The target is an archaeal K Homology domain-containing protein.

Target sequence: MVNTIDMQEMRYLNLFERIMRVRTRFCLKYNEAIVFCVPKPLLSKAIGEGGKNIKKMSEVLRKRIKVVVAPQGIQDAESFIRAVVNPVTFKGIEISDNEIVVSGGSNKAALIGRNKRRLLEMQKIVKGFFGREFRIA

Starting minibinder sequence: SSEPEEFYELMKAALPGDPDEIDNIANVILAPDENGRLRVWARRKDGEDIPLTPAGEEAVREFLESPRGRAFLARLRQ

Modelled complex:
């Protein structure tokens, strides 16, 4: 079996730990941002006073940086998804055993993104964290 | 130090030549050889595969096959 480790992900994780002084397990890509997931008690530490840690990391990488609370299960799915898609909002969410459905309302097109890119990114994220399919109604 | 940092430093030490070569590496490739032994090598951003030094490959293999390294790999695949 052949496995491949992405060294860019390693560089992001290492830089995050060095600047924020918080361990994180992995990072995600969403809407041109690098999203790091941290335990809730460590969120303020990771962000830093006045957002200084995020600003520093963004300056070094020349990328938008987002830090969100890691979900601890399906009960955190709505808050997690709202944090990832912020500042885009959505009308509502329905969670079942098989899928999570977001009602985009006036923001449906923004949530899907050009060439369905944001939709595909969120589908990967939701599958990885919650084992559900994801769609936008 | 965290497992991602430990892995990064092991790879940096395992590459032949200039320590800064790590900045040119896009991927690390893991595959069993014909005897099932774990082989580890680097792939540059330009696509060229680079072998690790023998001592460096052994060090990286030892880490990845340890309980900590196996947990590290499992975490990356979730």
């Amino acid at each position: 079996m052949v496995n491949t480790i992405d060294m860019q992900e390693m560089r992001y994780l290492n830089l995050f730990e060095r600047i924020m002084r918080v361990r994180t397990r992995f990072c995600l890509k969403y809407n041109e941002a690098i999203v790091f997931c941290v335990p809730k008690p460590l969120l303020s530490k990771a962000i830093g006073e006045g957002g200084k840690n995020i600003k520093k990391m963004s300056e070094v990488l020349r990328k938008r940086i987002k830090v969100v609370v890691a979900p601890q299960g399906i009960q955190d799915a709505e808050s997690f998804i709202r944090a990832v898609v912020n500042p885009v909002t959505f009308k509502g969410i329905e969670i079942s055993d098989n899928e999570i459905v977001v009602s985009g309302g006036s923001n449906k097109a923004a949530l899907i993104g050009r060439n369905k890119r944001r939709l595909l990114e969120m589908q990967k994220i939701v599958k990885g964290f919650f084992g559900r399919e994801f769609r936008i109604a | 130090s965290s497992e991602p940092e430990e892995f990064y430093e092991l790879m940096k030490a395992a590459l032949p030549g200039d320590p800064d070569e790590i900045d040119n590496i896009a991927n690390v490739i893991l595959a069993p050889d014909e005897n099932g032994r774990l082989r580890v090598w680097a792939r540059r951003k330009d696509g060229e595969d680079i072998p690790l030094t023998p001592a460096g490959e052994e060090a990286v293999r030892e880490f990845l096959e340890s309980p900590r390294g196996r947990a590290f790999l499992a975490r990356l695949r979730q």

All structures and mutation effects described here are computer predictions, not laboratory measurements.

Problem: Does E5Q+F7I+I22D improve predicted binding, or is it a liability?

Solution: It is a severe liability, and the starting design remains the baseline. There, binder Phe7, in the first helix, rests against target Ile5, Met7 and Met10, while binder Glu5 and Ile22 make backbone hydrogen bonds with target Asn14 and Arg11, respectively. The mutant cannot be placed reliably on the target. Losing an aromatic ring from a hydrophobic patch may contribute, but no single mutation can be blamed.

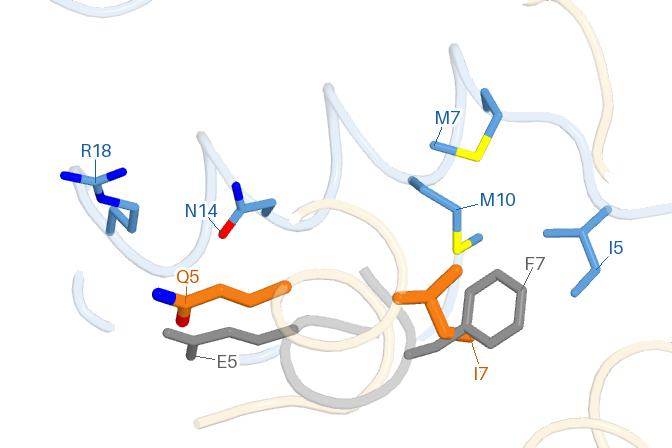
F7I and E5Q near target Ile5, Met7, Met10 and Asn14, with old side chains in gray, new ones in orange and target residues in blue. Each close-up shows one of several predicted models, with close polar atoms joined by dashes; only those that persist from model to model count as bonds in the text.

Problem: What consequence does E5D+Y8E+D18K have for predicted binding?

Solution: Binding is expected to strengthen, and this candidate becomes the baseline. Binder Tyr8 lies against target Met7 and Arg11; its replacement, Glu8, touches Met10 and forms a salt bridge with Arg11. Binder Asp5 hydrogen-bonds to target Asn14 without the close approach to Glu17 that Glu5 makes. Loop position 18 has no lasting target contact either way. Better charge matching along the first helix may explain the gain.

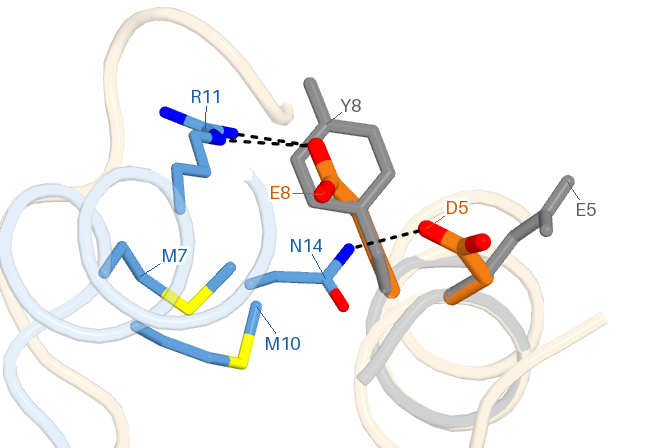
Y8E and E5D near target Met7, Met10, Arg11 and Asn14, with the old binder laid onto the new pose.

Problem: Is the E8R+R75S variant predicted to be a stronger binder than the baseline?

Solution: No, weaker, so the baseline stays. Binder Arg8 gives up the salt bridge to target Arg11 and only grazes Met7 and Met10. In the binder's fourth helix, Arg75 forms a salt bridge with target Glu17 and hydrogen-bonds to the Leu13 backbone, despite lying against the like-charged Arg23. The short Ser75 keeps only a faint contact with Arg23. Either loss could matter.

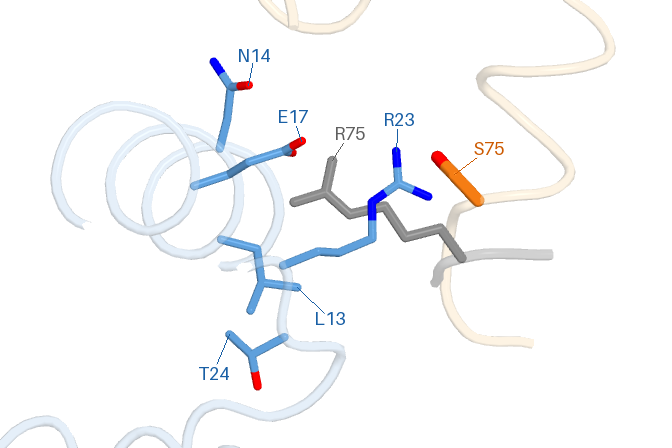
R75S near target Leu13, Glu17 and Arg23.

Problem: Does F7L+R77M help the modelled binding, or hurt it?

Solution: It hurts badly and is discarded. Binder Phe7 spans target Ile5 and Met10, whereas Leu7 reaches only Met10. Near the binder's C-terminus, Met77 settles against target Asn3, replacing the marginal contact of Arg77 with Arg25. Both candidates lacking Phe7 fare very poorly, which suggests that a smaller aliphatic side chain cannot cover this patch.

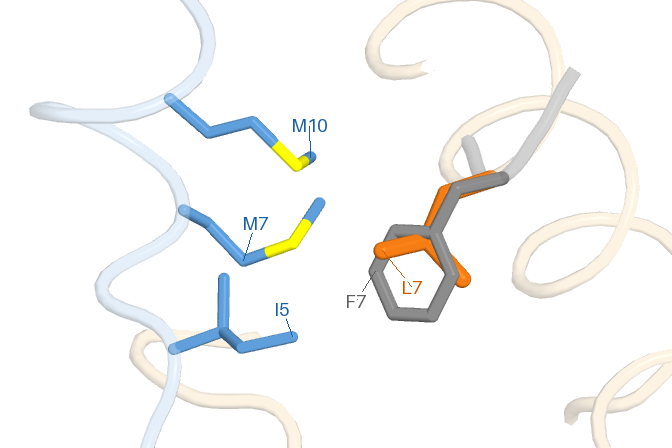
F7L near target Ile5, Met7 and Met10.

Problem: What does E8Q+L30G do to predicted binding?

Solution: It weakens it, and the baseline is unchanged. Binder Gln8 still touches target Met10 but, being neutral, cannot form the salt bridge with Arg11. Binder Leu30, just past the first strand, lies against target Asn3 and Ile5. Gly30 preserves the backbone hydrogen bond to Asn3 but has no side chain to bury, and glycine's flexibility may also loosen the end of the strand.

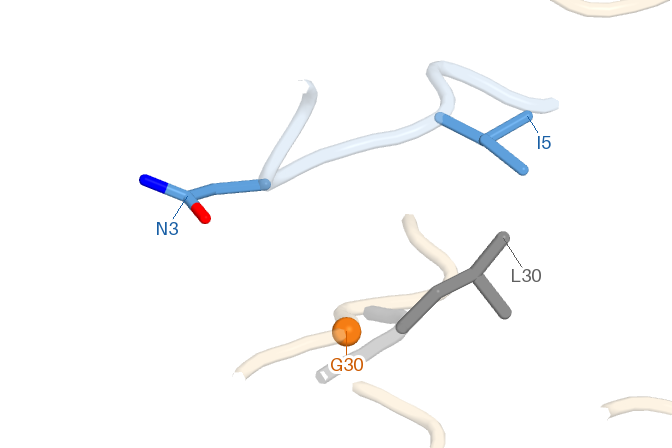
L30G near target Asn3 and Ile5.

Problem: Is V28M+L30F expected to bind more strongly than the baseline?

Solution: No, more weakly, so it is set aside. Both binder positions keep their backbone hydrogen bonds, 28 with target Ile5 and 30 with Asn3. However, Met28 leans on Ile5 instead of Met7, which Val28 covers, and binder Ile29 loses contact with target Thr4. Phe30 touches the same residues as Leu30. The extra bulk may disturb the fit between the paired strands.

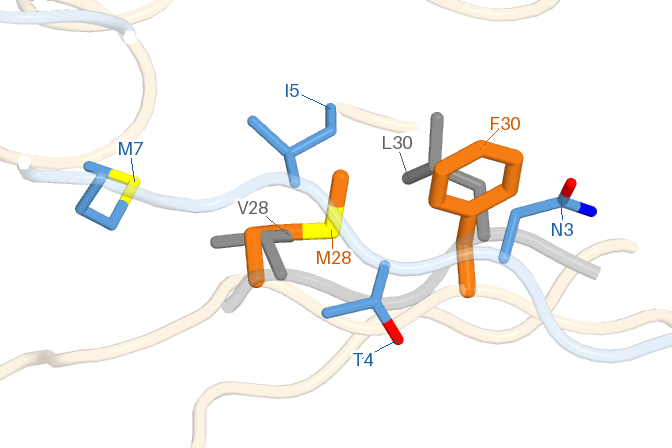
L30F and V28M near target Asn3, Thr4, Ile5 and Met7.

Problem: Is E8R+V28I a predicted improvement, or a liability?

Solution: It is a major liability and is dropped. Binder Arg8 again forfeits the salt bridge, bringing a positive charge where Glu8 complements target Arg11. Binder Ile28 keeps both the backbone bond to target Ile5 and the contact with Met7. The charge reversal is the more visible defect, though the contacts do not explain why this candidate falls further than E8R+R75S.

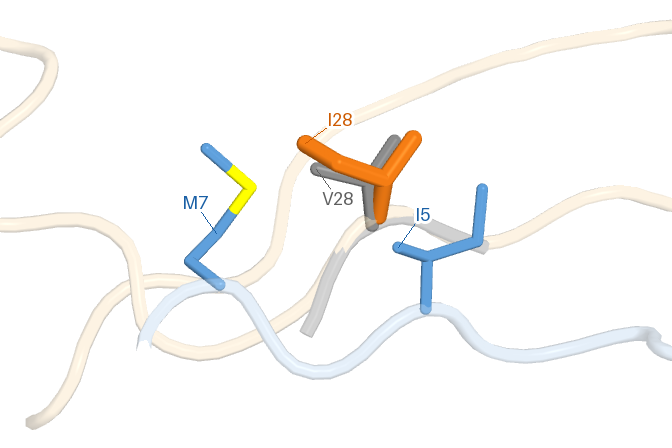
V28I near target Ile5 and Met7.

Problem: How does A31P+L76Y affect predicted binding?

Solution: Binding is modelled as stronger, making this the new baseline. In the binder's fourth helix, Leu76 touches target Ile5, while the larger Tyr76 lies across Met10 and Leu13. Binder Phe72 picks up Ile5, and the binder's tail engages the target, with Arg77 against Asn3 and Gln78 in a backbone hydrogen bond with Thr4. Loop position 31 has only glancing contact before and after. Broader hydrophobic coverage by the tyrosine is a plausible cause, although proline could help by stiffening the loop.

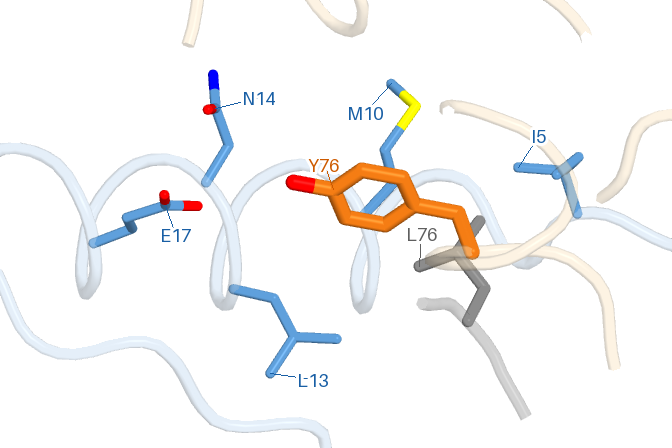
L76Y near target Ile5, Met10 and Leu13.

Problem: Is the L30Y+F72Y variant a stronger predicted binder than the baseline?

Solution: No, far weaker, and neither mutation is kept. Binder Phe72 covers target Ile5 and Met10; Tyr72 leaves Ile5 and hydrogen-bonds to Asn14. Binder Pro4 meanwhile loses its contacts with target Met10 and Asn14, and Asp5 loses the salt bridge to Arg18 that it makes in the current baseline. Binder Tyr30 adds a contact with target Thr4. The added hydroxyl at 72 may unsettle a hydrophobic cluster at a cost that the new contacts do not repay.

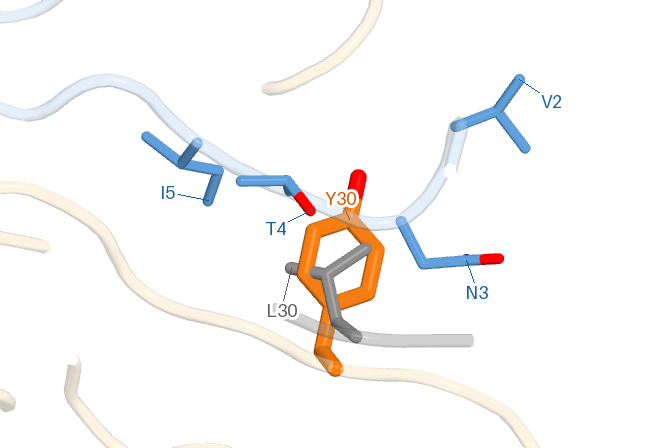
L30Y near target Asn3, Thr4 and Ile5.

Problem: Does E8Y+N27H improve predicted binding, or impair it?

Solution: Neither; it is about neutral, and the baseline stands. Binder Tyr8 only brushes target Met7 and Met10, giving up the Arg11 salt bridge. In the binder's first strand, His27 rests against target Asp6, which Asn27 hardly reaches, and Phe7 gains contact with target Met7. These gains may offset the loss, or the salt bridge may matter less than it appears to.

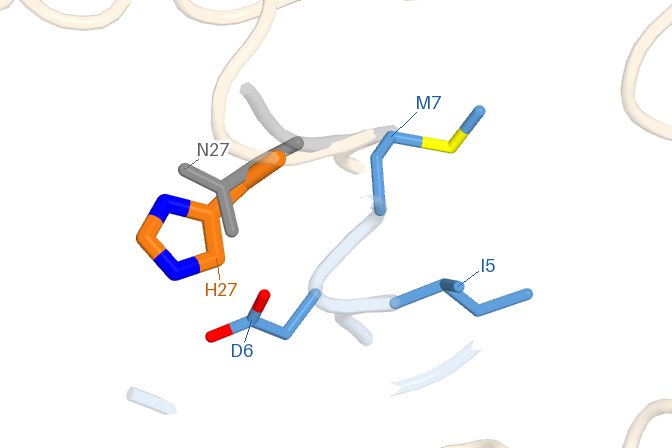
N27H near target Ile5, Asp6 and Met7.

Problem: What consequence does V28F+L30Y have for modelled binding?

Solution: It becomes weaker, so the candidate is not adopted. Binder Phe28 retains the backbone bond to target Ile5 and the contact with Met7, while Tyr30 again adds Thr4 to its neighbours. The contacts offer no clear explanation. As with V28M+L30F, larger side chains may simply fit less well where the strands meet.

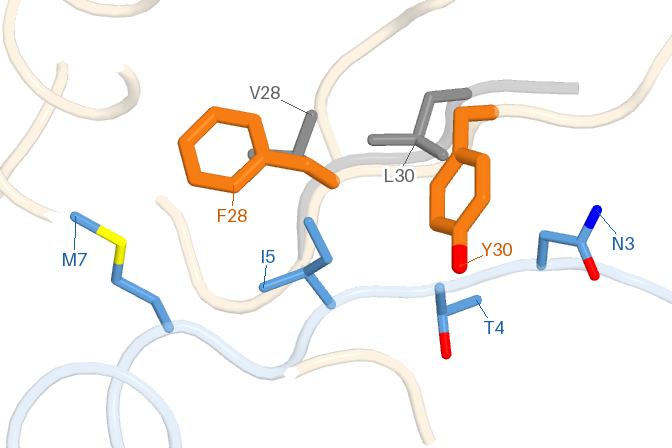
V28F and L30Y near target Asn3, Thr4, Ile5 and Met7.

Problem: Is I29D+F72L predicted to bind more tightly than the baseline?

Solution: No, far less tightly, and it is discarded. In the baseline, binder Ile29 sits against target Thr4, and Phe72 against Ile5 and Met10. No dependable binding pose emerges for the mutant. Aspartate is poorly suited to a β-strand, and leucine offers less surface than phenylalanine, so either could undermine the interface.

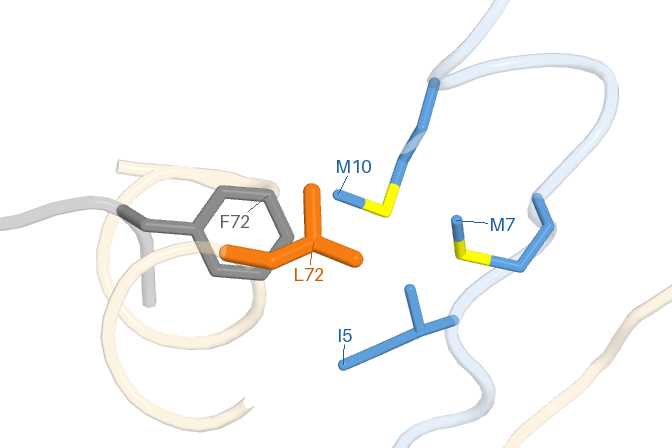
F72L near target Ile5, Met7 and Met10.

Problem: Does I25V+L30H+R77V benefit predicted binding, or is it a liability?

Solution: It is a liability, leaving the baseline in place. Binder His30 touches target Val2 but loses the backbone bond to Asn3 and the packing against Asn3 and Ile5. Binder Ala26 and Val28 also lose their backbone bonds, to target Met7 and Ile5. Binder Val25 now bonds to the Met7 backbone, and Val77 adds Ile5 to its Asn3 contact, but these gains apparently cannot replace the original strand pairing.

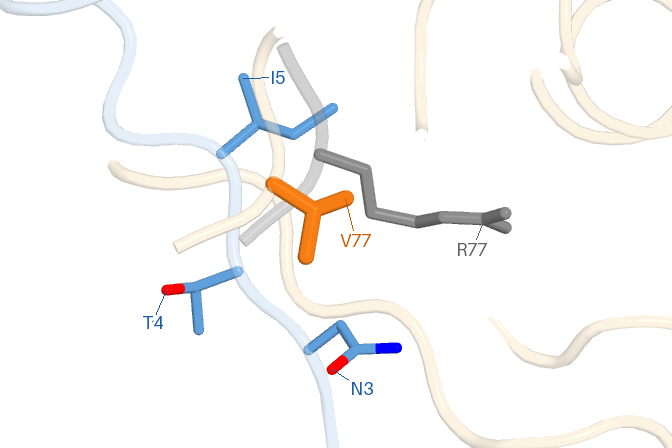
R77V near target Asn3, Thr4 and Ile5.

Problem: What effect does D5W+P31Q have on predicted binding?

Solution: It weakens it sharply, so the baseline holds. Binder Trp5 trades the salt bridge between Asp5 and target Arg18 for packing and a backbone hydrogen bond with Asn14. The pose shifts: binder Pro4 leaves target Asn14, and Glu8 abandons Met7 and Arg11 for Asn14. Binder Gln31 has no stable contact, where Pro31 skims target Asn3. The bulky indole may displace the first helix.

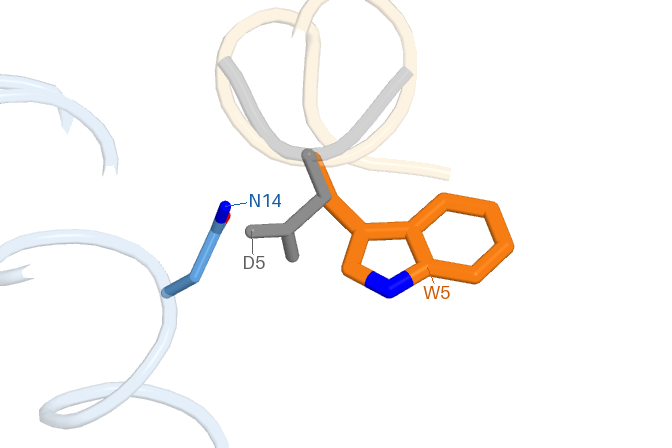
D5W near target Asn14, with the old binder laid onto the new pose.

Problem: Is the E8Y+Y76L variant expected to be a stronger binder than the baseline?

Solution: No, much weaker, and it is rejected. Binder Leu76 returns to target Ile5, leaving Met10 and Leu13, and binder Gln78 loses its hydrogen bonds to target Thr4 and Glu9. Binder Tyr8 touches target Met10 but makes no salt bridge. Because E8Y is tolerated alongside N27H, the loss of Tyr76 is the likelier cause.

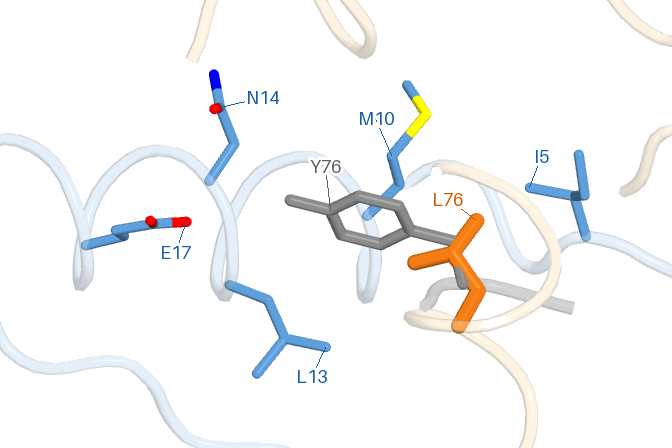
Y76L near target Ile5, Met10 and Leu13.

Problem: Does D5E+N27K improve predicted binding, or is it a liability?

Solution: It improves it, and the candidate becomes the baseline. Binder Glu5 loses the salt bridge to target Arg18 and only grazes Asn14. Binder Lys27, like Asn27, has just faint contact with target Ile5, Asp6 and Met7. The contacts do not account for the gain, though lysine could be attracted to the nearby Asp6, and glutamate favors a helix more than aspartate does.

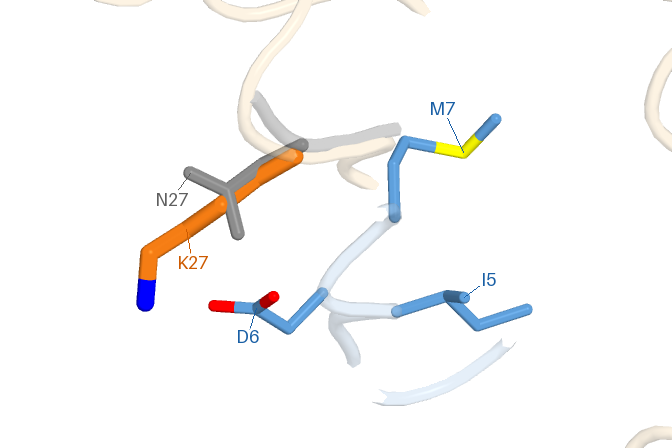
N27K near target Ile5, Asp6 and Met7.

This last baseline is the best design overall, with a confidently modelled interface and predicted binding far stronger than at the start. It carries Y8E+D18K+N27K+A31P+L76Y, with position 5 back to its original glutamate.

Final sequence: SSEPEEFEELMKAALPGKPDEIDNIAKVILPPDENGRLRVWARRKDGEDIPLTPAGEEAVREFLESPRGRAFLARYRQ

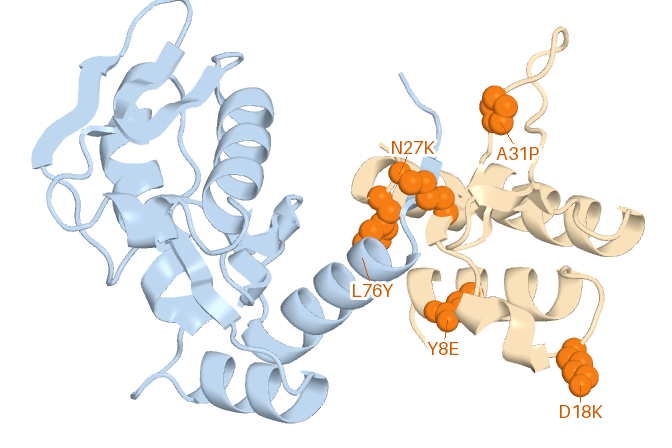
The final complex, with the target in pale blue, the binder in pale orange and side chains that differ from the start as orange spheres.

The predictions favor a binder that pairs with the target's N-terminal strand and covers the adjoining hydrophobic surface. Binder Ala26, Val28 and Leu30 make backbone bonds to target Met7, Ile5 and Asn3, while Ile29 rests on Thr4 and Gln78 bonds to the backbone of Asn3 and Thr4. Valine at 28 and leucine at 30 are preferred: every candidate that changes either fares worse, though always alongside other mutations.

Aromatic side chains suit the hydrophobic patch, with binder Phe7 and Phe72 over target Ile5 and Met10, and Tyr76 over Met10 and Leu13. Around it, binder Pro4 meets target Met10 and Asn14, Glu8 pairs with Arg11, and Arg75 pairs with Glu17, although the Glu8 salt bridge appears dispensable when His27 is present. The predictions argue against shrinking the three aromatics, adding a hydroxyl at 72, or placing arginine at 8, tryptophan at 5 or aspartate at 29.